# Shaping a minibinder against ribosomal protein L23

The target is the eukaryotic form of 50S ribosomal protein L23, with this sequence: MDAYAIIKKPAVSESSMKKIESENILTFFVDIRANKRQIRQAINKLYNVKCSKVNTVISPLGFKKAFVRMSGENEAMDVANKIGIF

The starting design is a helical minibinder of 70 residues: SEEEEANLRFIGLMLEEYKKDIEKFKARVSEEEARATIRRLVEIYKREAEEEEDPLGDVKTVELLKTFLA

Structure prediction before any mutation:
């Protein structure tokens, strides 16, 4: 599955935005069929950054959110600026 | 270890948000529909945990979902 098909859009809720600053975590809506490995690889390919950990939840409404913590040398804030969240 | 503690913190923050999402969903549907949906989610996460190298997040998510079925 293509990286652009896996990563659908950034989540921009208040809680998601808070995690960028406080925890170095970005949140994305992703293809419900994507696993953590595919998501990690897609983020690396799209934004040229390393992820230290990926965790996911499946909403009862039928969408998947991925929580992606950046490695210490990569800042979630920088990626957010690159994406245009701000 | 520091890495393990950081991962547990990460999972906790994610699940704090997820719990609120589940509570909002439950408020919008019948109790029967909510239980059926949550049971289905538990089965999905159990299957994903079997295929993941680091299933701790999935395991903790199942634990949370089961509290809604108690």
């Amino acid at each position: 599955m293509d990286a652009y098909a896996i990563i659908k859009k950034p989540a921009v809720s208040e809680s998601s935005m808070k995690k960028i600053e406080s925890e170095n975590i970005l949140t994305f809506f992703v293809d419900i069929r994507a696993n953590k490995r595919q998501i990690r690889q897609a983020i690396n390919k799209l934004y040229n950054v390393k992820c230290s950990k990926v965790n996911t939840v499946i909403s009862p409404l039928g969408f998947k959110k991925a929580f992606v913590r950046m490695s210490g040398e990569n800042e979630a804030m920088d990626v957010a600026n690159k994406i245009g969240i701000f | 270890s520091e890495e393990e503690e950081a991962n547990l913190r990460f999972i906790g923050l994610m699940l704090e948000e997820y719990k609120k999402d589940i509570e909002k969903f439950k408020a919008r549907v019948s109790e029967e529909e909510a239980r059926a949906t949550i049971r289905r989610l538990v089965e999905i996460y159990k299957r994903e945990a079997e295929e993941e190298e680091d299933p701790l997040g999935d395991v903790k998510t199942v634990e949370l979902l089961k509290t809604f079925l108690a």

The site centres on the target's strands, where Ile25, Val57, Ile58 and Phe67 form a nonpolar surface beside Asn55. A loop carrying Pro60 and Leu61 extends that surface. Around it lie charged target residues, mostly positive ones such as Lys19, Lys36, Lys53, Lys64, Lys65 and Arg69, along with the negative Glu23. The binder lays helix 1 across the site, while helix 2, the following loop and helix 3 supply the other contacts.

All structures and binding outcomes here are computed, with nothing measured. Each step makes one replacement in the incumbent, the best design so far, and is judged against it.

## Helix 1 and the surface beneath it

Step 1 is Arg9Lys. In the starting design, binder Arg9 forms a salt bridge with target Glu23. Once the replacement is introduced, the design is predicted to bind neither more tightly nor more weakly, and Arg9 stays. Lysine makes the same salt bridge, which suggests that either long, positive side chain can serve here.

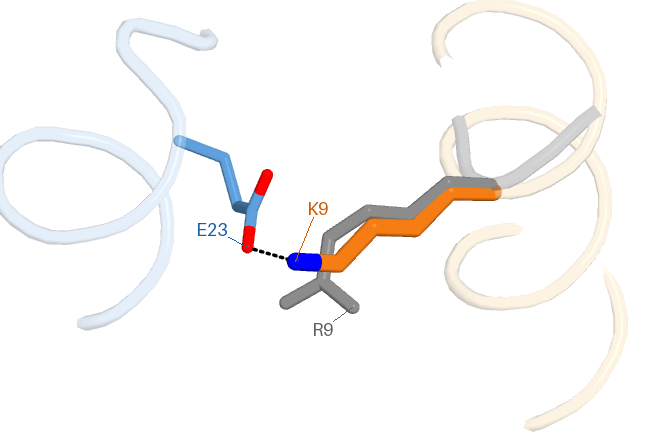
Arg9Lys beside target Glu23, with the old side chain in gray, the new one in orange and the target's residues in blue. Throughout, dashed lines are the polar contacts of just the one model drawn; the text follows the consensus of the predictions, so the two can differ.

Step 2 is Phe10Ala. The binder's phenylalanine rests against target Ile25, Lys53, Asn55, Phe67 and Arg69. Here is what the replacement does: it raises predicted affinity, and this variant becomes the incumbent.

Ala10 only grazes target Ile25 and Arg69, but its neighbours adjust. Binder Asn7 gains a hydrogen bond to target Asn55, and Arg9 settles against target Glu23, though it also nears the like charge of target Arg69. Binder Met14 loses touch with target Thr56, and Asp21 loses its salt bridge to target Lys65. The ring may have been too bulky to let this part of the helix sit comfortably, so a residue with many contacts can still be worth replacing.

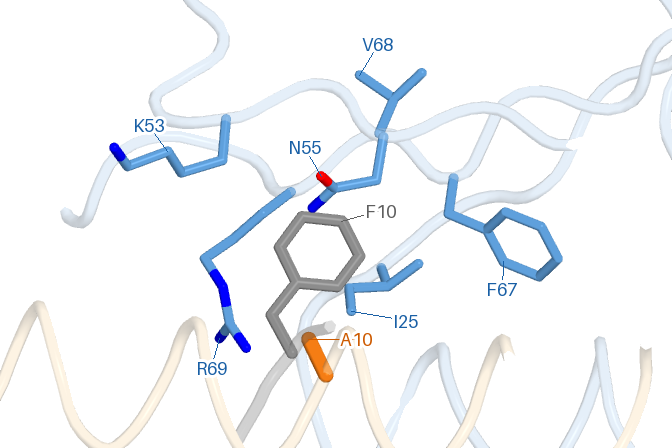
Phe10Ala among target Ile25, Lys53, Asn55, Phe67, Val68 and Arg69.

Step 3, Ile22Leu, changes a binder residue that leans on target Pro60. Introducing leucine leaves the computed affinity about the same, so the incumbent keeps Ile22. Leucine reaches the same proline, and this nonpolar contact seems indifferent to where the side chain branches.

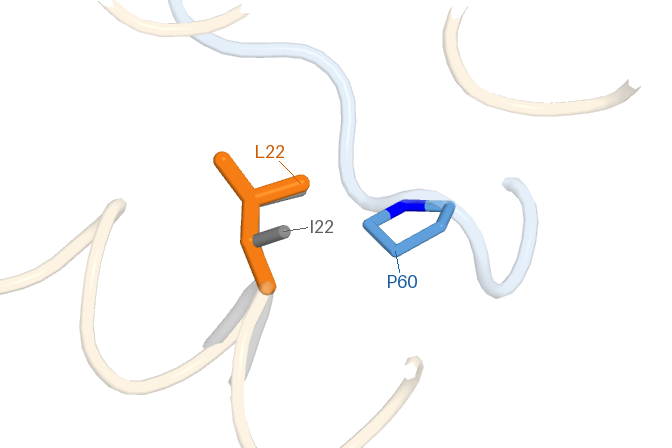
Ile22Leu next to target Pro60.

Step 4 is Arg9Leu. In the incumbent, Arg9 lies against target Glu23 and pairs with its charge, while sitting close to target Arg69. As a result of the replacement, predicted affinity decreases, and Arg9 is retained. Leucine still touches Glu23 and removes the like-charge pairing, but it cannot form a salt bridge. Taken with the lysine variant, this suggests that the attraction to Glu23 outweighs any repulsion from Arg69.

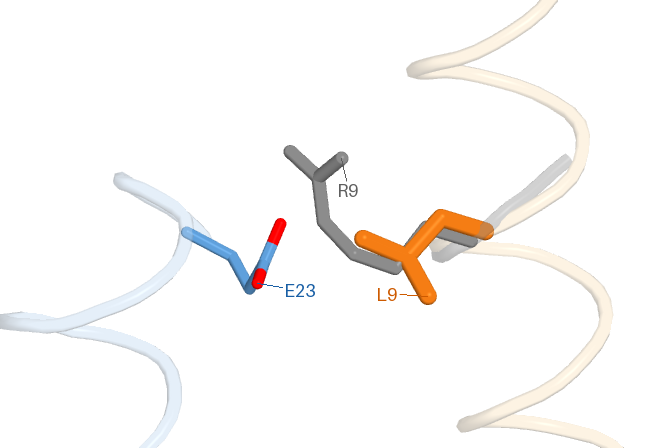
Arg9Leu next to target Glu23.

Step 5, Arg28Lys, moves to the far end of helix 1, where the arginine just brushes target Leu61. With lysine in place, modelled binding is neither tighter nor weaker, and the incumbent stands. Lys28 has no lasting contact with the target, as fits a peripheral position that probably contributes little.

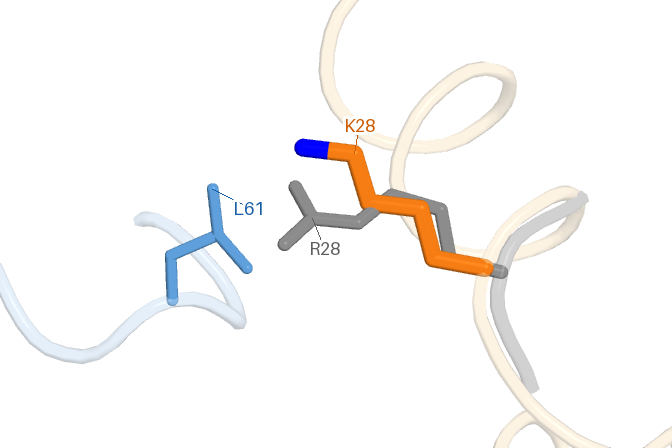
Arg28Lys with target Leu61.

Step 6 is Leu15Gln, at a binder position in only glancing contact with target Val57. The effect is to lower predicted affinity, so Leu15 stays. Glutamine finds no stable partner on the target, and so small a change in contacts does not explain the result. One possibility is that leucine supports the binder's own nonpolar packing, a job that a polar amide does poorly.

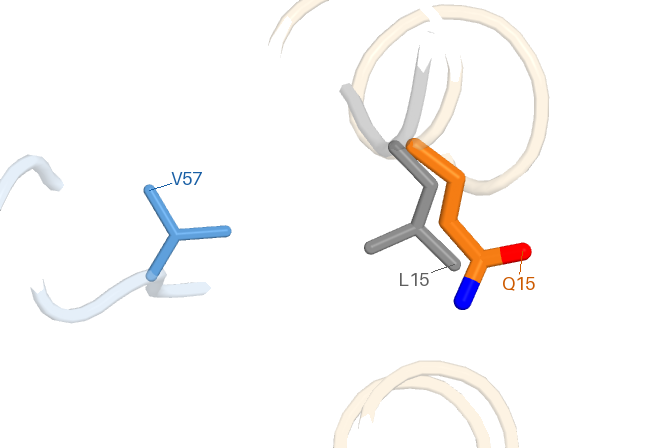
Leu15Gln with target Val57.

## Around target Lys64 and Asn55

Step 7 is Glu48Leu, in helix 2, where the binder's glutamate forms a salt bridge with target Lys64. Introducing leucine increases predicted affinity, and the new incumbent carries both Ala10 and Leu48.

The salt bridge is gone, and Leu48 makes only light contact with target Ile58. In the binder's nearby loop, however, Glu52 now meets target Asn35, while Glu53 lies against target Arg37 and makes a backbone hydrogen bond to target Lys36. Binder Thr37 loses its contact with target Pro60 in this model. The benefit may be indirect: leucine favors helical structure and could help position the loop, whereas an exposed salt bridge often yields little because water competes for both charges.

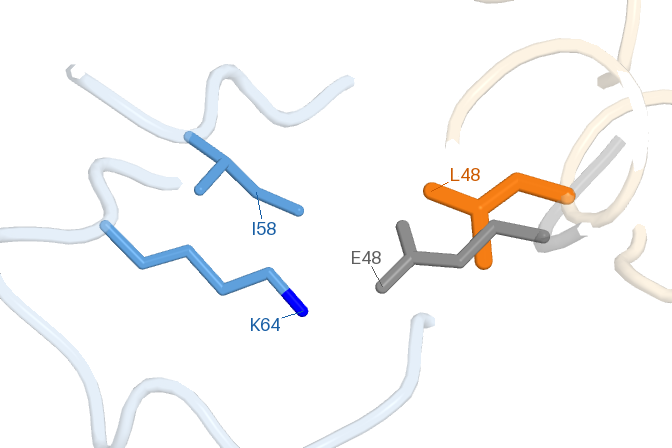
Glu48Leu with target Ile58 and Lys64.

Step 8, Ile11Val, shortens a helix 1 side chain that skims target Asn55. Computed affinity holds, and Ile11 remains in the incumbent. Valine makes the same faint contact, so the extra carbon of isoleucine appears to matter little at the interface.

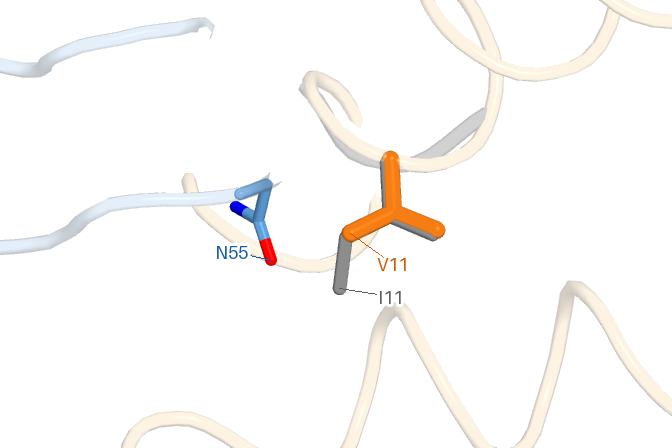
Ile11Val near target Asn55.

Step 9 is Gly57Lys, in helix 3, where the binder's glycine has only marginal contact with target Asn55. Once lysine is introduced, the design becomes a far weaker binder in the prediction, and Gly57 is kept.

Lys57 forms a hydrogen bond to the backbone of target Thr56. Binder Glu17, Asp21 and Thr37 also regain contacts with target Phe67, Lys65 and Pro60, respectively. Against that, binder Asn7 loses its hold on target Lys53 and Asn55, and Glu52 parts from target Asn35. A likely reading is that glycine allows a close approach that a long side chain disrupts, and added positive charge may also be unwelcome on this lysine-rich surface. New contacts alone are a poor guide to the value of a replacement.

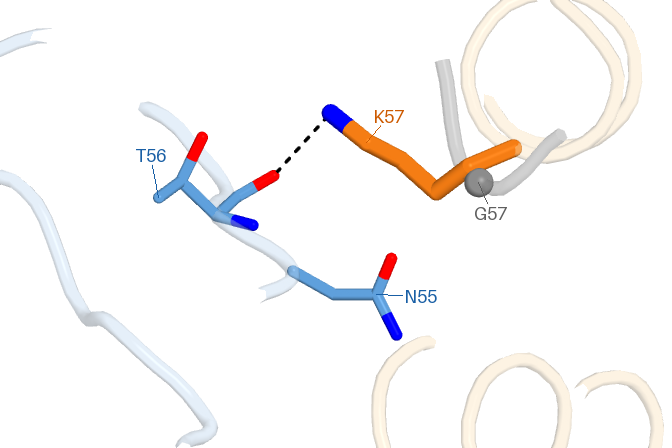
Gly57Lys with target Asn55 and Thr56.

## The backbone of target Ile58

Step 10 is Tyr18Leu. The binder's tyrosine covers target Val57 and Ile58 and forms a hydrogen bond to the Ile58 backbone. Here is what leucine does: it keeps predicted affinity about where it was, and the incumbent retains Tyr18.

Leu18 keeps only the Val57 contact. Elsewhere, binder Leu13 meets target Lys19, Glu17 meets target Phe67, and Asp21 gains a hydrogen bond to target Ser59. Binder Arg9 is no longer close to target Arg69, and Glu53 leaves target Arg37. These adjustments may offset the loss of the ring.

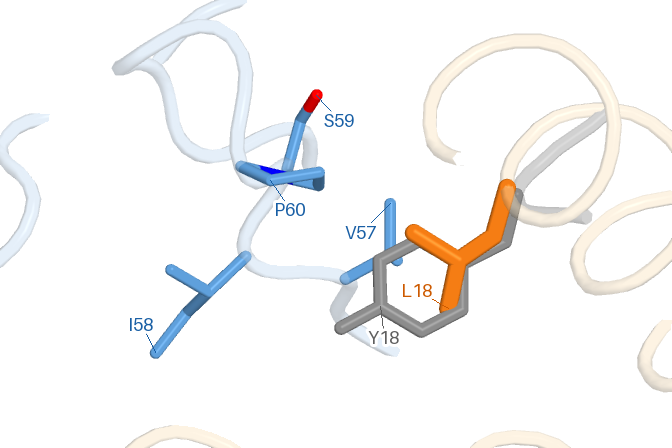
Tyr18Leu alongside target Val57, Ile58, Ser59 and Pro60.

Step 11, Tyr18Phe, removes just the hydroxyl through which the same tyrosine bonds to target Ile58. Introducing phenylalanine leaves modelled affinity essentially unchanged, and Tyr18 again stays. The new ring lies against target Val57, Ile58 and Pro60. Both variants at this position suggest that nonpolar contact is enough and that this hydrogen bond is dispensable.

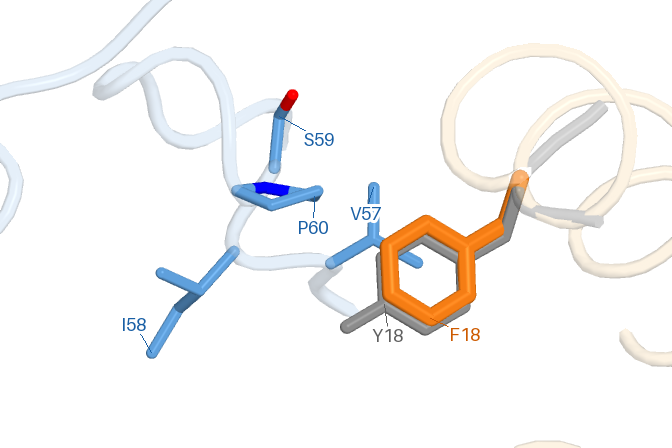
Tyr18Phe alongside target Val57, Ile58, Ser59 and Pro60.

Step 12 is Tyr45His. From helix 2, binder Tyr45 touches target Ile58 and also bonds to its backbone. As a result of the replacement, predicted affinity increases, and His45 joins Ala10 and Leu48 in the incumbent.

Histidine preserves both interactions with a smaller ring. On helix 1, Leu13, Met14 and Glu17 gain contacts with target Lys19, Thr56 and Phe67, respectively. The binder gives up a backbone hydrogen bond from Ala6 to target Arg69, the contact of Glu53 with target Arg37, and a salt bridge from Asp54 to target Arg40. Making the Ile58 hydrogen bond with a shorter side chain may let the middle of helix 1 sit more snugly.

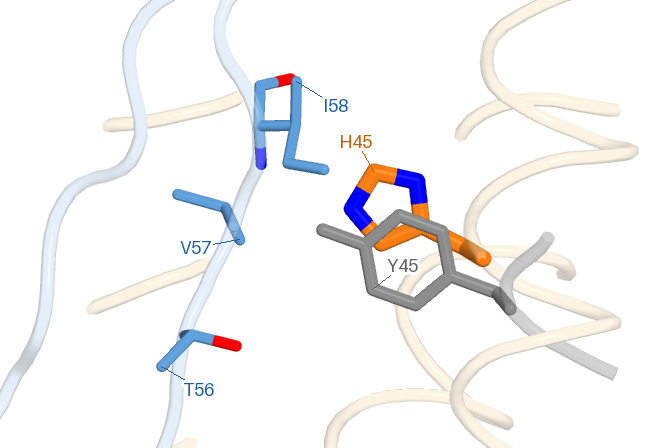
Tyr45His beside target Thr56, Val57 and Ile58.

## Along helix 1, from Glu3 to Phe25

Step 13, Glu3Arg, reverses a charge near the binder's amino terminus, where glutamate grazes target Ser52 and Lys53. With arginine introduced, the design is predicted to be neither a tighter nor a weaker binder, so Glu3 stays. Arg3 makes no consistent target contact. Binder Ala6 recovers its backbone bond to target Arg69, while Leu13 loses target Lys19. The position is probably too exposed for its charge to count for much.

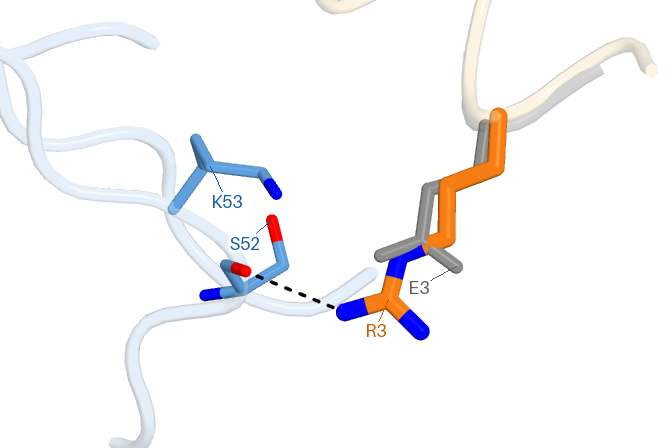
Glu3Arg with target Ser52 and Lys53.

Step 14 is Asn7His. The binder's asparagine sits against target Lys53 and forms a hydrogen bond with target Asn55. The replacement keeps computed affinity level and is not carried forward. Histidine retains the Lys53 contact without the hydrogen bond. That argues against treating this bond alone as the explanation for steps 2 and 9, where it appears and disappears.

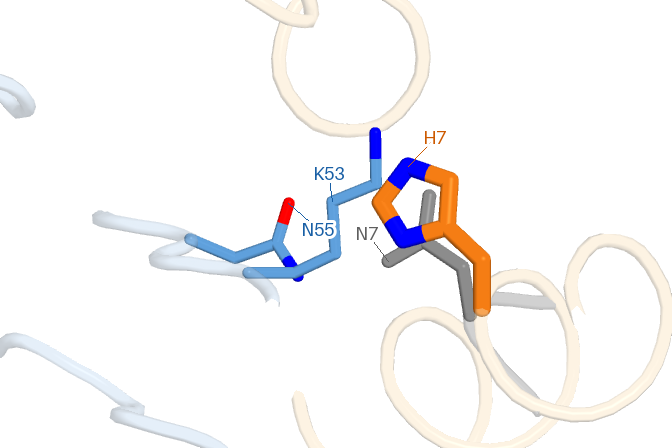
Asn7His beside target Lys53 and Asn55.

Step 15, Met14Tyr, changes a central binder residue that spans target Asn55, Thr56, Val57 and Phe67. Introducing tyrosine leaves predicted affinity about the same, and Met14 remains.

Tyr14 keeps all of those partners except Thr56. Binder Ala6 and Asp54 regain their links to target Arg69 and Arg40, while Leu13, Glu17 and Asp21 lose theirs to target Lys19, Phe67 and Lys65. The interface seems to accommodate the ring by trading some contacts for others.

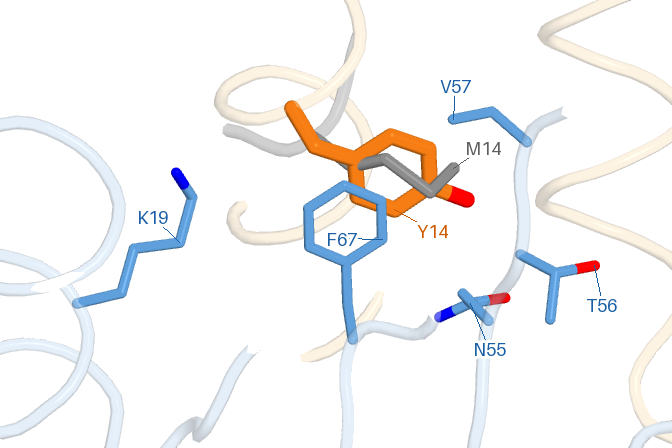
Met14Tyr among target Lys19, Asn55, Thr56, Val57 and Phe67.

Step 16, Glu3Gln, removes the charge from the binder residue that brushes target Ser52 and Lys53. Modelled affinity holds, and the incumbent is unchanged. Like arginine, glutamine has no settled target contact, and the same exchange follows at binder Ala6 and Leu13, with Met14 also losing target Thr56. Negative, positive and neutral side chains all fare alike here, which points to a minor role in binding.

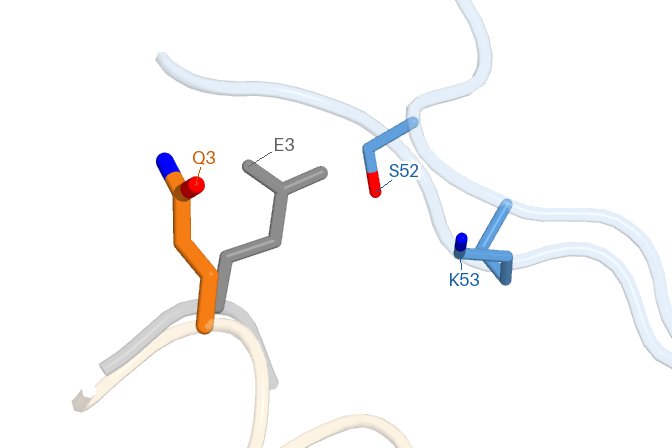
Glu3Gln with target Ser52 and Lys53.

Step 17 is Phe25Tyr, where the binder's ring rests on target Pro60 and Leu61. Once the hydroxyl is added, predicted binding is neither stronger nor weaker, and Phe25 stays. Tyrosine covers the same loop residues, so the ring presumably does the work in both versions.

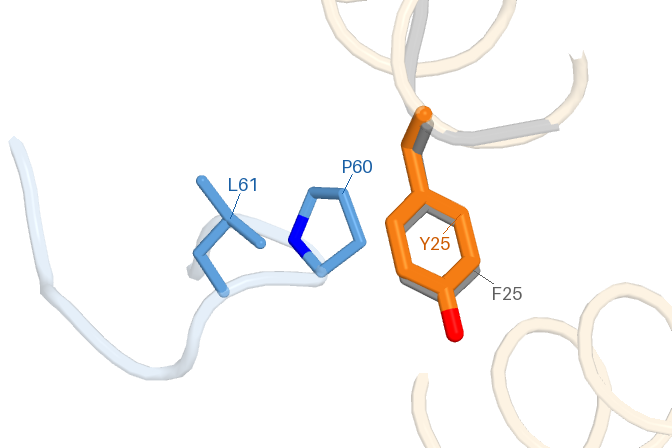
Phe25Tyr against target Pro60 and Leu61.

Step 18 is Arg9Asn. The binder's arginine still lies against target Glu23 and forms a salt bridge with it, near target Arg69. Here is what asparagine does: it lowers predicted affinity, so Arg9 is kept. Asn9 forms a hydrogen bond to Glu23, while binder Leu13 and Met14 lose contact with target Lys19 and Thr56. A short, neutral hydrogen-bond donor apparently cannot stand in for the charge pair, in keeping with the lysine and leucine results.

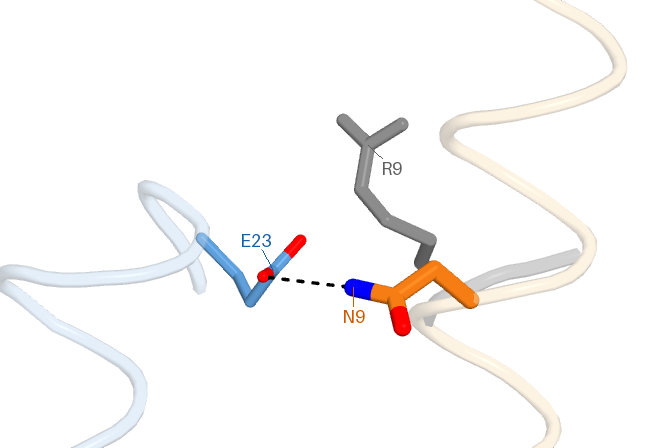
Arg9Asn next to target Glu23.

## The whole interface

The best design in the series carries Phe10Ala, Glu48Leu and Tyr45His. It ranks far above the start in predicted binding, and its interface is modelled with confidence.

Its sequence is: SEEEEANLRAIGLMLEEYKKDIEKFKARVSEEEARATIRRLVEIHKRLAEEEEDPLGDVKTVELLKTFLA

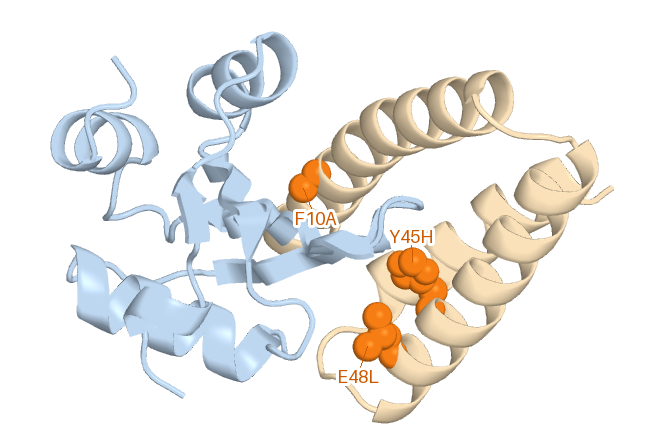
The final complex, with the target in pale blue, the binder in pale orange and the side chains changed by Phe10Ala, Glu48Leu and Tyr45His as orange spheres.

The predictions favor a binder that covers the target's strands and Pro60 loop with largely nonpolar side chains. Binder Met14 and Tyr18 lie over target Val57 and its neighbours, while Ile22, Phe25, Thr37 and Leu41 gather around target Pro60. Positions 14, 18, 22 and 25 accept the other nonpolar or aromatic residues tried. The preferences are sharper elsewhere: small alanine over phenylalanine at 10, leucine over glutamate at 48, and histidine over tyrosine at 45, where it bonds to the backbone of target Ile58.

Around that centre, the models favor a long, positive side chain at binder position 9, facing target Glu23. Acidic binder residues meet the target's positive rim: Glu17 pairs with Lys19 and Lys65, Asp21 with Lys65, Glu53 with Arg40, Asp54 with Lys53, and Asp58 with Lys36. None of these acidic residues is replaced here, so their individual worth is untested.

The changes to avoid, according to the predictions, are removing the positive charge at binder position 9, putting polar glutamine in place of Leu15 and, above all, exchanging the compact Gly57 for a long, positive lysine.